# Mutations in a minibinder against a Lactococcus replication initiation protein

## The starting complex

The target is a replication initiation protein from Lactococcus.

Target sequence: MKASEEENTPISTEVLLQNGFTSIITKDFKSKDIDLFRSLIYLIGRNPYERNVFTERKIRELADFSPRNYDPKTFDIYITEVLKKIAQSIFISDNEKKLQVLPLFSYLEYDYEERCLTAEANINLINYLDIKNKRKEFFALNISVNNQLKNKYAKLLLPQLERWQSIGKLTLSVQKLKELMSVDEDYVNKKFMQKIIIPAVNELKPHFKNLKVEKLKDGRTISRLKFTFTPIQRISNQKQRQLGTPNTINDAIFNFIDQI

Starting binder: GDTKEEKAEKKRLRKEIYGLFEQIQDQIYQNFLMSEDDDEEARDNMEENLRRLFDLLERFEKKPGKMTIAQKKKVKRMLEEEL

Folding the sequences together gives this model.
């Protein structure tokens, strides 16, 4: 069998991605590698229990190869490099009860004679890959916006802004942002702002109304970044809520700070 | 004023408090992921909690020179209780 059902599935302009996969991207990924990886995770998630087969033509589309570039040697070099990068990507889930460290794929192969990629998800990741199980762990990544971005750091920042788009603000430590964007912790903070954050934010501005980043300092050191933009409200469930008080931050903290 | 030691302790406490805000943000998201409630209801609750957290952070940031060490320690303890 040369192609699976997923070979013929078109990528929609918005796709559902399991949240854990938005943070797995390694520092070795180039911008186009992120596009391919995210598209593959989406397509495999539609049939996570099966071995999925994709033609060279499909992979070339997902990796944004020119339709007129038919050189198989150039593609073979690319697919070899990107599959090695994807194979080094691991899923990490760490909560108060356990740490899970899992490879994404139990099988990943490119057949140079048949010109197809075969991918089988790690069965232990099925609950994270099965998008038909419409759990809240999925979010809608705007693939159209993602694919318009050229800067890989803009692509890595995009899901963080989209996760909180109904709120319109996000504050993270520089340490956490470096982790999320696969930048070494010892990278100089001033350069991180100028070379990585500011260019990424500038590329994202057309997609997030009034997007701004504010540096928050601890003494002379930039320690946290605050992103603000116009919130995008989602349509709430019209069913009336019938449960008790939700888990909320204790008013006592607000009262104490206000009285200072 | 503050002595050199008092200024250093205030700086250390402020850093710890900002770390707790980040941890609470992560916890609110993890609670949403682990919730058995209806997806839209669970997301509404998460968003309300995050709005409150960010409001609290902004209120804290408006007080940076006014808090004593004892007041910062109390804020830290109260935030730890939210975890």
């Amino acid at each position: 069998m040369k192609a699976s059902e997923e070979e013929n599935t078109p990528i929609s302009t918005e796709v559902l991605l399991q949240n854990g996969f938005t943070s797995i991207i390694t520092k070795d990924f180039k911008s186009k590698d992120i596009d391919l990886f995210r598209s593959l995770i989406y397509l495999i998630g539609r049939n996570p229990y099966e071995r999925n087969v994709f033609t060279e033509r499909k992979i070339r589309e997902l990796a944004d190869f020119s339709p007129r570039n038919y050189d198989p040697k150039t593609f073979d070099i690319y697919i070899t490099e990107v599959l090695k990068k994807i194979a080094q990507s691991i899923f990490i889930s760490d909560n108060e009860k356990k740490l899970q460290v899992l490879p994404l794929f139990s099988y990943l192969e490119y057949d140079y004679e048949e010109r197809c990629l075969t991918a089988e998800a790690n069965i232990n990741l099925i609950n994270y890959l099965d998008i038909k199980n419409k759990r809240k762990e999925f979010f809608a990544l705007n693939i159209s916006v993602n694919n318009q971005l050229k800067n890989k750091y803009a692509k890595l920042l995009l899901p963080q802004l989209e996760r909180w788009q109904s709120i319109g603000k996000l504050t993270l430590s520089v340490q956490k942002l470096k982790e999320l964007m696969s930048v070494d912790e010892d990278y100089v903070n001033k350069k991180f702002m100028q070379k990585i954050i500011i260019p990424a934010v500038n590329e994202l501005k057309p997609h997030f109304k009034n997007l701004k980043v504010e540096k928050l300092k601890d003494g002379r050191t930039i320690s946290r970044l605050k992103f603000t933009f116009t919130p995008i409200q989602r349509i709430s469930n019209q069913k009336q809520r019938q449960l008790g008080t939700p888990n909320t931050i204790n008013d006592a903290i607000f009262n104490f700070i206000d009285q200072i | 004023g503050d002595t050199k030691e008092e200024k250093a302790e205030k700086k250390r406490l402020r850093k710890e408090i900002y770390g707790l805000f980040e941890q609470i943000q992560d916890q609110i998201y993890q609670n949403f992921l682990m919730s058995e409630d209806d997806d839209e209801e669970a997301r509404d609750n998460m968003e309300e909690n995050l709005r409150r957290l960010f409001d609290l952070l902004e209120r804290f940031e408006k007080k940076p020179g006014k808090m004593t060490i004892a007041q910062k320690k109390k804020v830290k303890r109260m935030l730890e209780e939210e975890l």

The binder has 83 residues and three helices. Helix 1 runs past the target's Asp218, Arg224, Ser173 and Lys136. Helix 2 lays hydrophobic side chains on the target's Trp164 and Ile167 and forms salt bridges nearby. Helices 2 and 3 together hold the target's C-terminal segment, from Ile249 to Ile260.

All structures and binding outcomes here are computed predictions, not measurements. Each candidate is built from, and compared with, the best design so far, called the incumbent.

## Helix 2 and the target's C-terminal segment

The first candidate combines L33W, R52F and E58W. Binder Leu33 rests on target Glu137, Arg52 engages the target's Asp251, Phe254 and Ile249 backbone, and Glu58 pairs with target Lys169 and Lys226. In simulations of the complex, this variant binds far less favorably than the incumbent. No reliable pose emerges. Replacing charged partners with bulky aromatics is a plausible cause, though the effects cannot be separated.

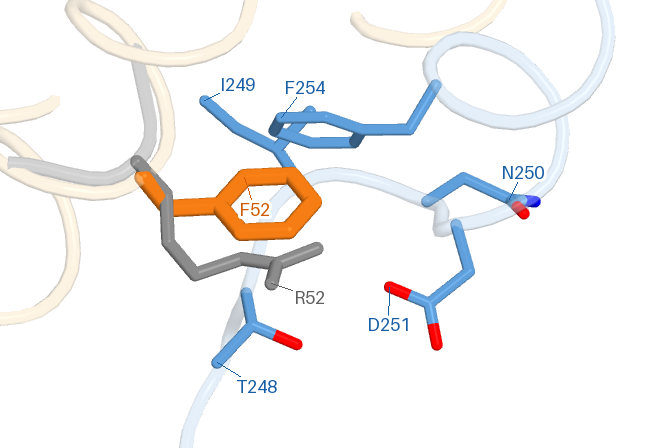
R52F, overlaid on the incumbent's pose near Ile249, Asp251 and Phe254, with the old side chain gray, the new one orange and target residues blue. These views use one predicted model apiece and draw its polar contacts as dashes; the discussion ignores those that don't recur across predictions.

D38H, R51M and Q71M come next. Binder Asp38 has no stable contact, Arg51 grazes target Ser166 and Ile167, and Gln71 lies against target Phe256 and Ile260. Under these mutations, predicted affinity falls steeply. The complex is too uncertain to read, and the modest original contacts do not explain the loss.

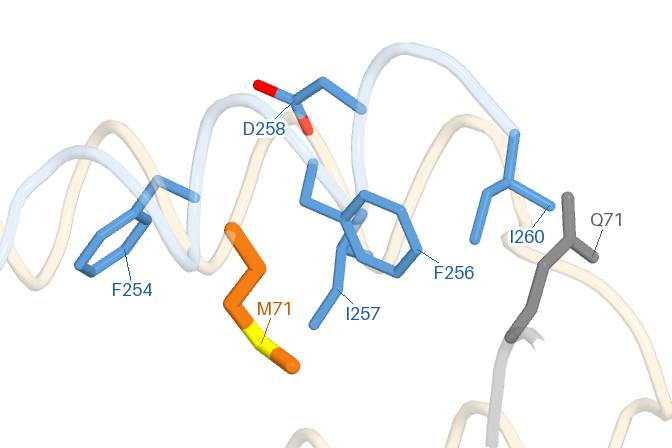
Q71M, overlaid on the incumbent's pose near target Phe256 and Ile260.

Another candidate joins E47L and E61R to R52F. Besides the contacts of Arg52, this affects binder Glu47, which bonds to target Ser166 and Arg234, and Glu61, which pairs with target Arg224. It is predicted to underperform the incumbent badly, with no dependable pose. Each mutation removes a salt bridge, and Arg61 probably faces a like charge.

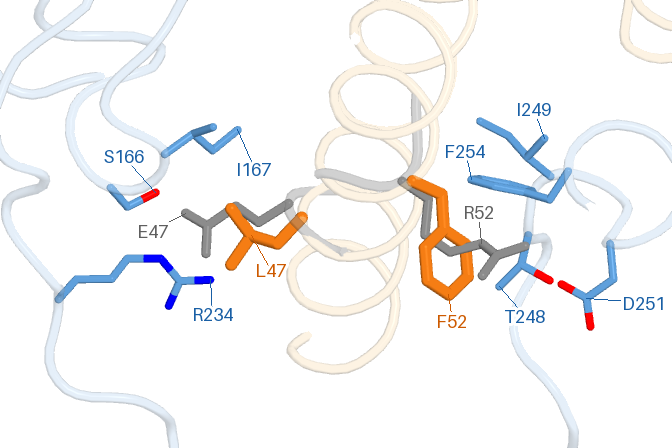
R52F and E47L, overlaid on the incumbent's pose near target Asp251, Phe254, Ser166 and Arg234.

F60T changes only binder Phe60, which packs against target Ile257. The modelled variant binds less favorably than the incumbent, and its placement is uncertain. A small polar threonine probably cannot cover the isoleucine as the ring does.

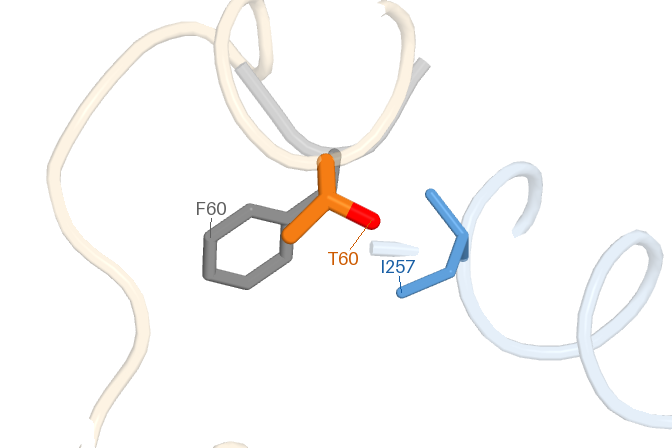
F60T beside target Ile257.

G65Y replaces a glycine at the end of binder helix 2 that has no lasting target contact. Computed affinity rises, and this candidate becomes the incumbent. Tyr65 makes no lasting contact either; elsewhere, binder Glu40 gains target Ser236 while Leu53 loses target Ile249. The benefit may be indirect, perhaps a stiffer backbone.

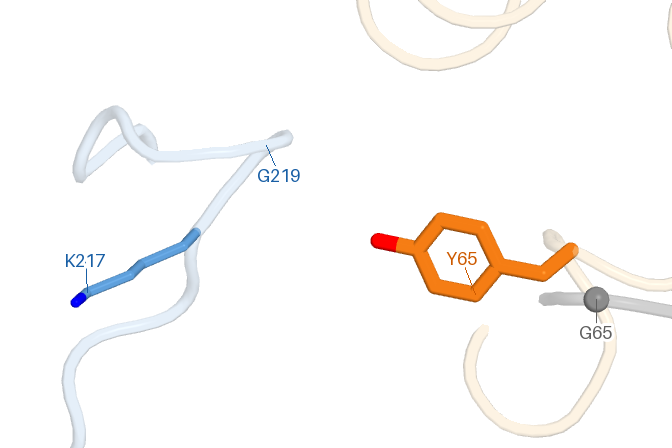
G65Y with target Lys217 and Gly219.

## Helix 1, the adjoining loop and the Trp164 patch

S35T alters a binder loop residue whose backbone hydrogen-bonds to target Lys136. The candidate is expected to underperform the incumbent. Thr35 keeps that bond and adds another to the same lysine, while binder Asn49 and Leu53 gain packing and Glu40 loses it. These contacts do not explain the decline, and an added hydrogen bond is evidently no guarantee of improvement.

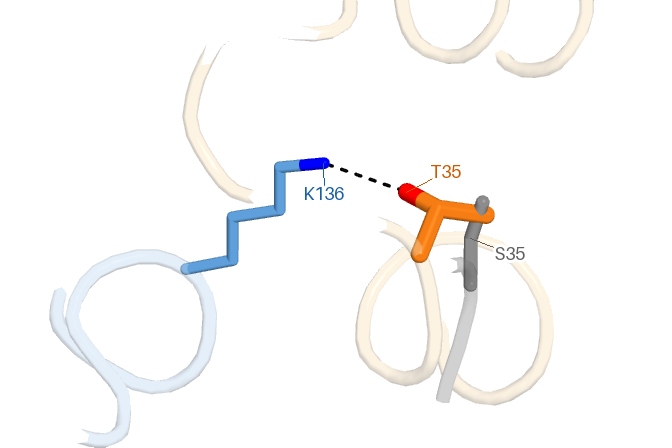
S35T beside target Lys136.

E22N shortens binder Glu22, which hydrogen-bonds to the backbone and side chain of target Ser173 and lies against Leu172 and Lys176. In simulation, the variant binds far less favorably, without a credible pose. Asparagine probably lacks the reach to hold Ser173, and it offers no negative charge to the neighboring lysine.

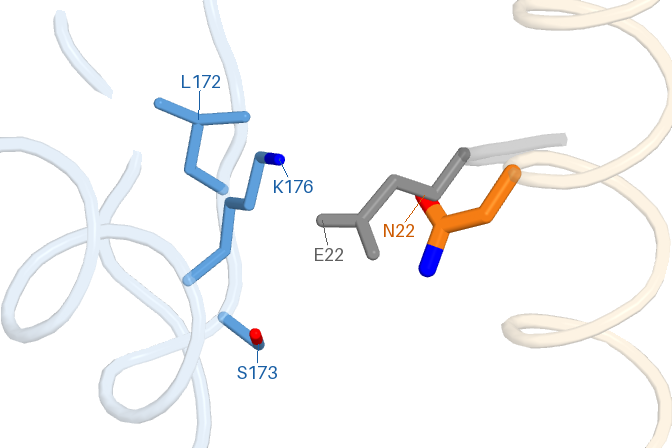
E22N near target Leu172, Ser173 and Lys176.

F32Y, L50Y and P64A are introduced together. Binder Phe32 touches target Lys136, Leu50 sits on target Trp164 and Ile167, and Pro64 has no regular partner. Predicted affinity climbs sharply, and all three mutations are carried forward. Tyr50 keeps the leucine's packing and adds a hydrogen bond to the backbone of target Lys169, while binder Phe54 shifts from target Ile167 to Leu170. Tyr32 and Ala64 make no persistent contact. A ring tipped with a hydroxyl seems suited to a hydrophobic patch edged by exposed backbone, but the contribution of Tyr50 is not isolated.

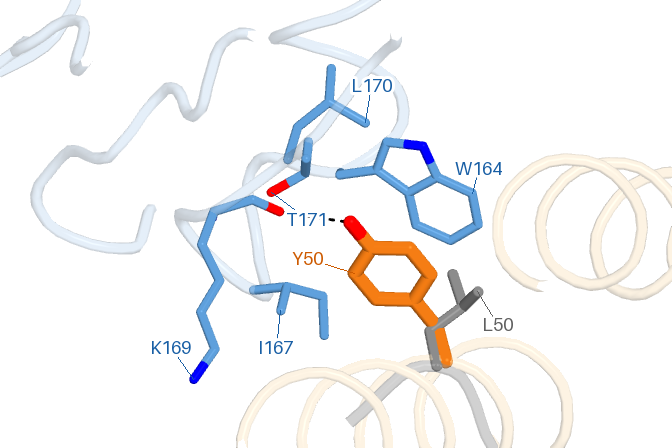
L50Y among target Trp164, Ile167 and Lys169.

## Helix 3 and the middle of helix 2

L83H changes the binder's last residue, which does not engage the target. The candidate roughly matches the incumbent in predicted binding and is not retained. His83 also stays clear of the target, which probably accounts for the indifference.

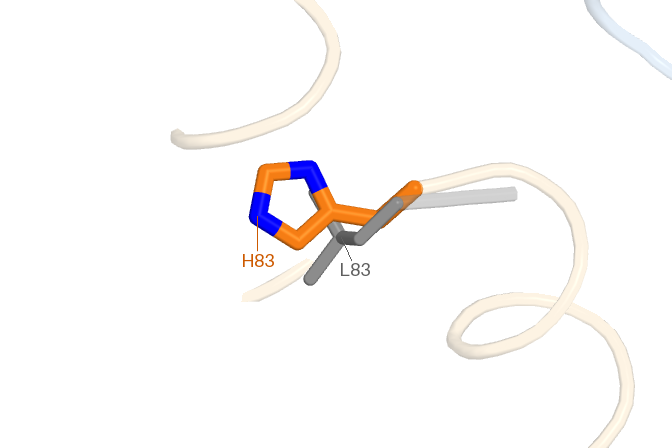
L83H, with no target residue close enough to draw.

The next candidate carries Q30R, E48A and M78Q. Binder Gln30 has no settled contact, Glu48 brushes target Leu243 and Pro246, and Met78 packs on target Ala252, Ile253 and Phe256. The modelled variant binds more favorably and becomes the incumbent. Arg30 finds no partner and Gln78 retains only Ile253, but Ala48 settles against target Gly244 and Pro246. Binder Asn45 and Asn49 also gain contacts with target Thr245 and Pro246, respectively. The smaller alanine may let this target loop approach more closely, although the credit remains shared.

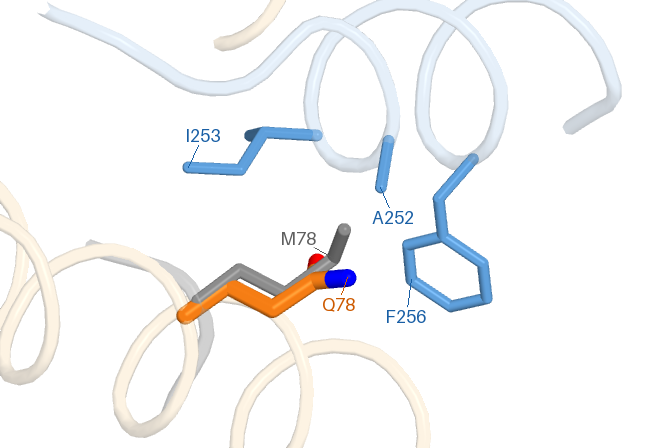
M78Q near target Ala252, Ile253 and Phe256.

## Contacts along the target's strands

Y32W, Y50A and E61V affect binder Tyr32, which skims target Lys136, Tyr50 on the target's Trp164 patch, and Glu61, paired with target Arg224. Computed affinity drops heavily, and no trustworthy pose remains. Alanine can supply neither the tyrosine's coverage nor its hydrogen bond, and valine cannot form a salt bridge; either loss may contribute.

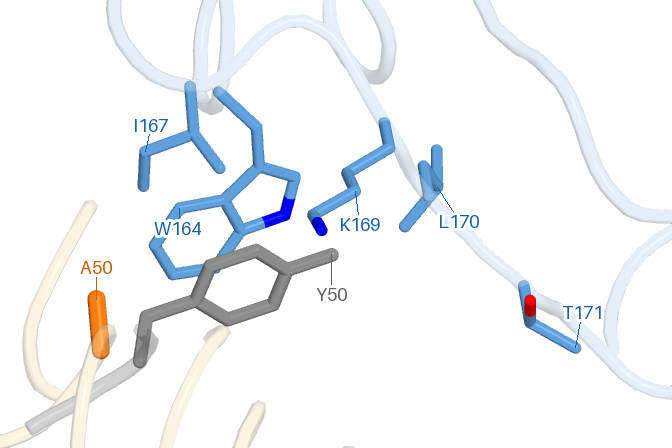
Y50A, overlaid on the incumbent's pose near target Trp164, Ile167 and Lys169.

E22Y, Y50L and E61M revisit the binder residues that hold the target's Ser173, Trp164 patch and Arg224, respectively. This candidate is predicted to fall far short of the incumbent, again without a clear pose. Earlier designs dock with Leu50, so its return seems insufficient as an explanation, and the loss of the glutamates is suspect.

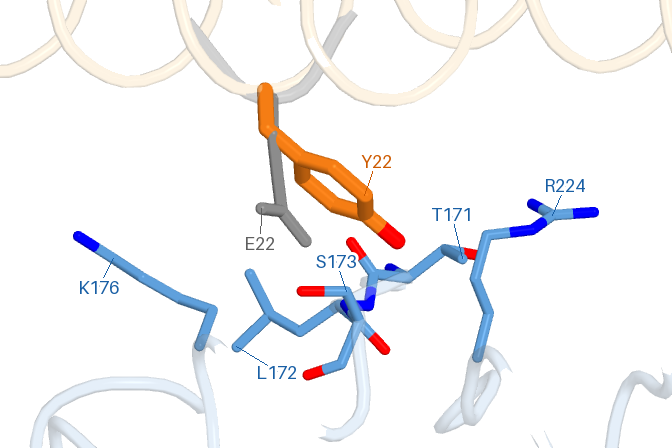
E22Y, overlaid on the incumbent's pose near target Ser173, Lys176 and Arg224.

E22K is combined with E36S and D55E. Binder Glu22 holds target Ser173 beside Lys176, Glu36 only just reaches target Lys136, and Asp55 rests on target Phe254. The simulated variant binds much less favorably and cannot be placed with confidence. Lys22 cannot accept the serine's hydrogen bonds and may repel Lys176, consistent with a need for glutamate here.

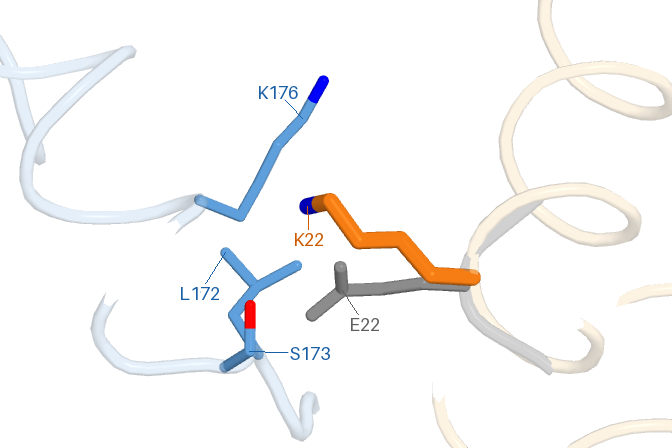
E22K, overlaid on the incumbent's pose near target Leu172, Ser173 and Lys176.

## Contacts with the target's loops

D26N, S35L and E82D follow. Binder Asp26 forms a salt bridge with target Lys176, Ser35 bonds through its backbone to target Lys136, and Glu82 bonds to the backbone of target Ile249 and Asn250. Expected affinity falls sharply, leaving the pose unresolved. The neutralized charge, bulkier loop residue and shortened acid could each be responsible.

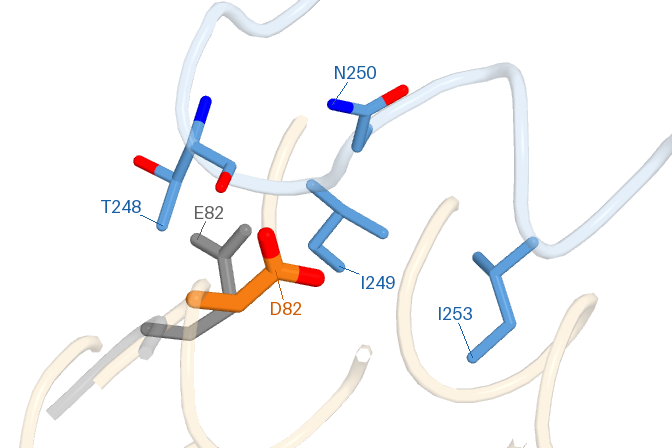
E82D near target Ile249 and Asn250.

In the candidate with E40M, M46I and D55N, the replaced binder residues are Glu40, which engages target Ser236 and Gln238, Met46 on target Trp164, and Asp55 on target Phe254. It is predicted to underperform the incumbent by a wide margin. Met40 touches Ser236 without hydrogen bonding, and Ile46 and Asn55 hardly reach the former partners. Binder Asp26 also switches from target Lys176 to Arg163. Loosening at several sites probably adds up.

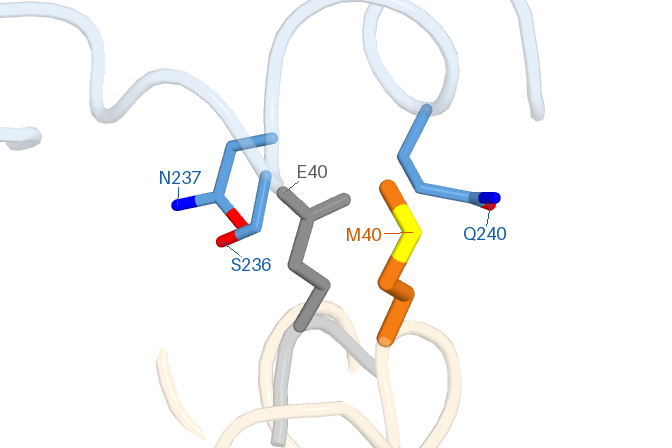
E40M near target Ser236, Asn237 and Gln240, with the earlier binder overlaid on the new pose.

E40Q, E47Y and L56W affect binder Glu40 at target Ser236, Glu47 at target Ser166, Ile167 and Arg234, and Leu56 among target Ile249, Ile253, Phe254 and Ile257. In the model, the variant binds far less favorably. Gln40 loses its hydrogen bond. Tyr47 gains target Trp164 and the Arg163 backbone but forfeits the salt bridge. Trp56 bonds to the backbone of target Ile253 and loses Ile249, while binder Arg52 and Val75 each shed a contact. The new aromatic contacts apparently cannot offset these losses.

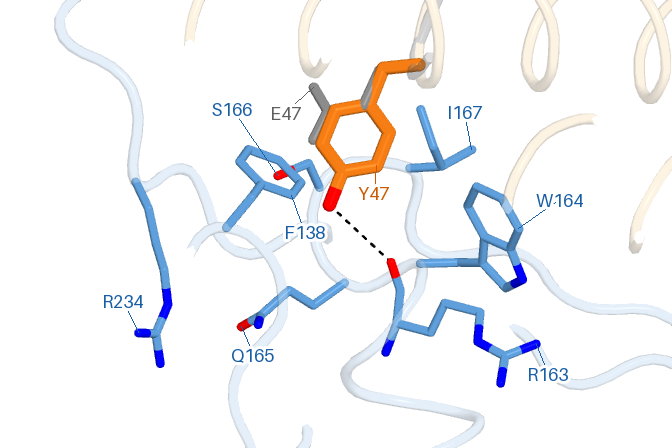
E47Y among target Arg163, Trp164, Ser166, Ile167 and Arg234.

## What the predictions favor

The best design carries Q30R, F32Y, E48A, L50Y, P64A, G65Y and M78Q. It has a confidently modelled interface and is predicted to bind far better than the starting design.

Final binder: GDTKEEKAEKKRLRKEIYGLFEQIQDQIYRNYLMSEDDDEEARDNMEANYRRLFDLLERFEKKAYKMTIAQKKKVKRQLEEEL

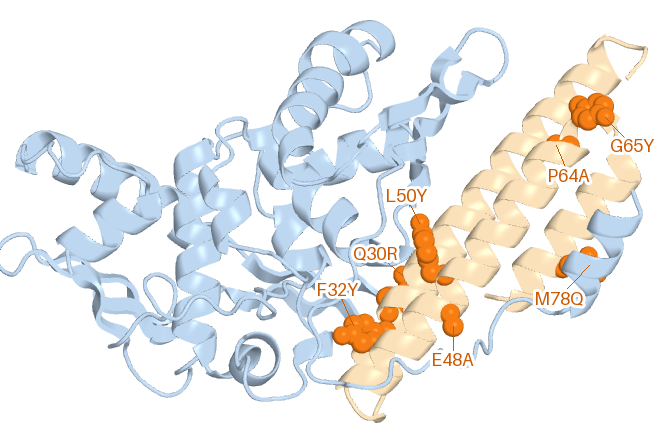
The final complex, with the target pale blue, the binder pale orange and the changed side chains as orange spheres.

The predictions favor hydrophobic packing bordered by matched charges. Single mutations support keeping binder Glu22 at target Ser173 and a large hydrophobic residue, Phe60, on target Ile257. They also favor Tyr65 over glycine and Ser35 over threonine, for reasons the contacts leave open.

Evidence from combined mutations is less direct. It favors binder Tyr50 on target Trp164 and Ile167, a small residue at position 48 against the target's Pro246 loop, and Leu56 on its C-terminal segment. It supports acids at binder positions 47, 58 and 61, facing target Arg234, Lys169 with Lys226, and Arg224, respectively, along with binder Arg52 opposite target Asp251. The changes to avoid are shortening Glu22, shrinking the hydrophobic anchors, and trading salt bridges for hydrophobic bulk or like charges.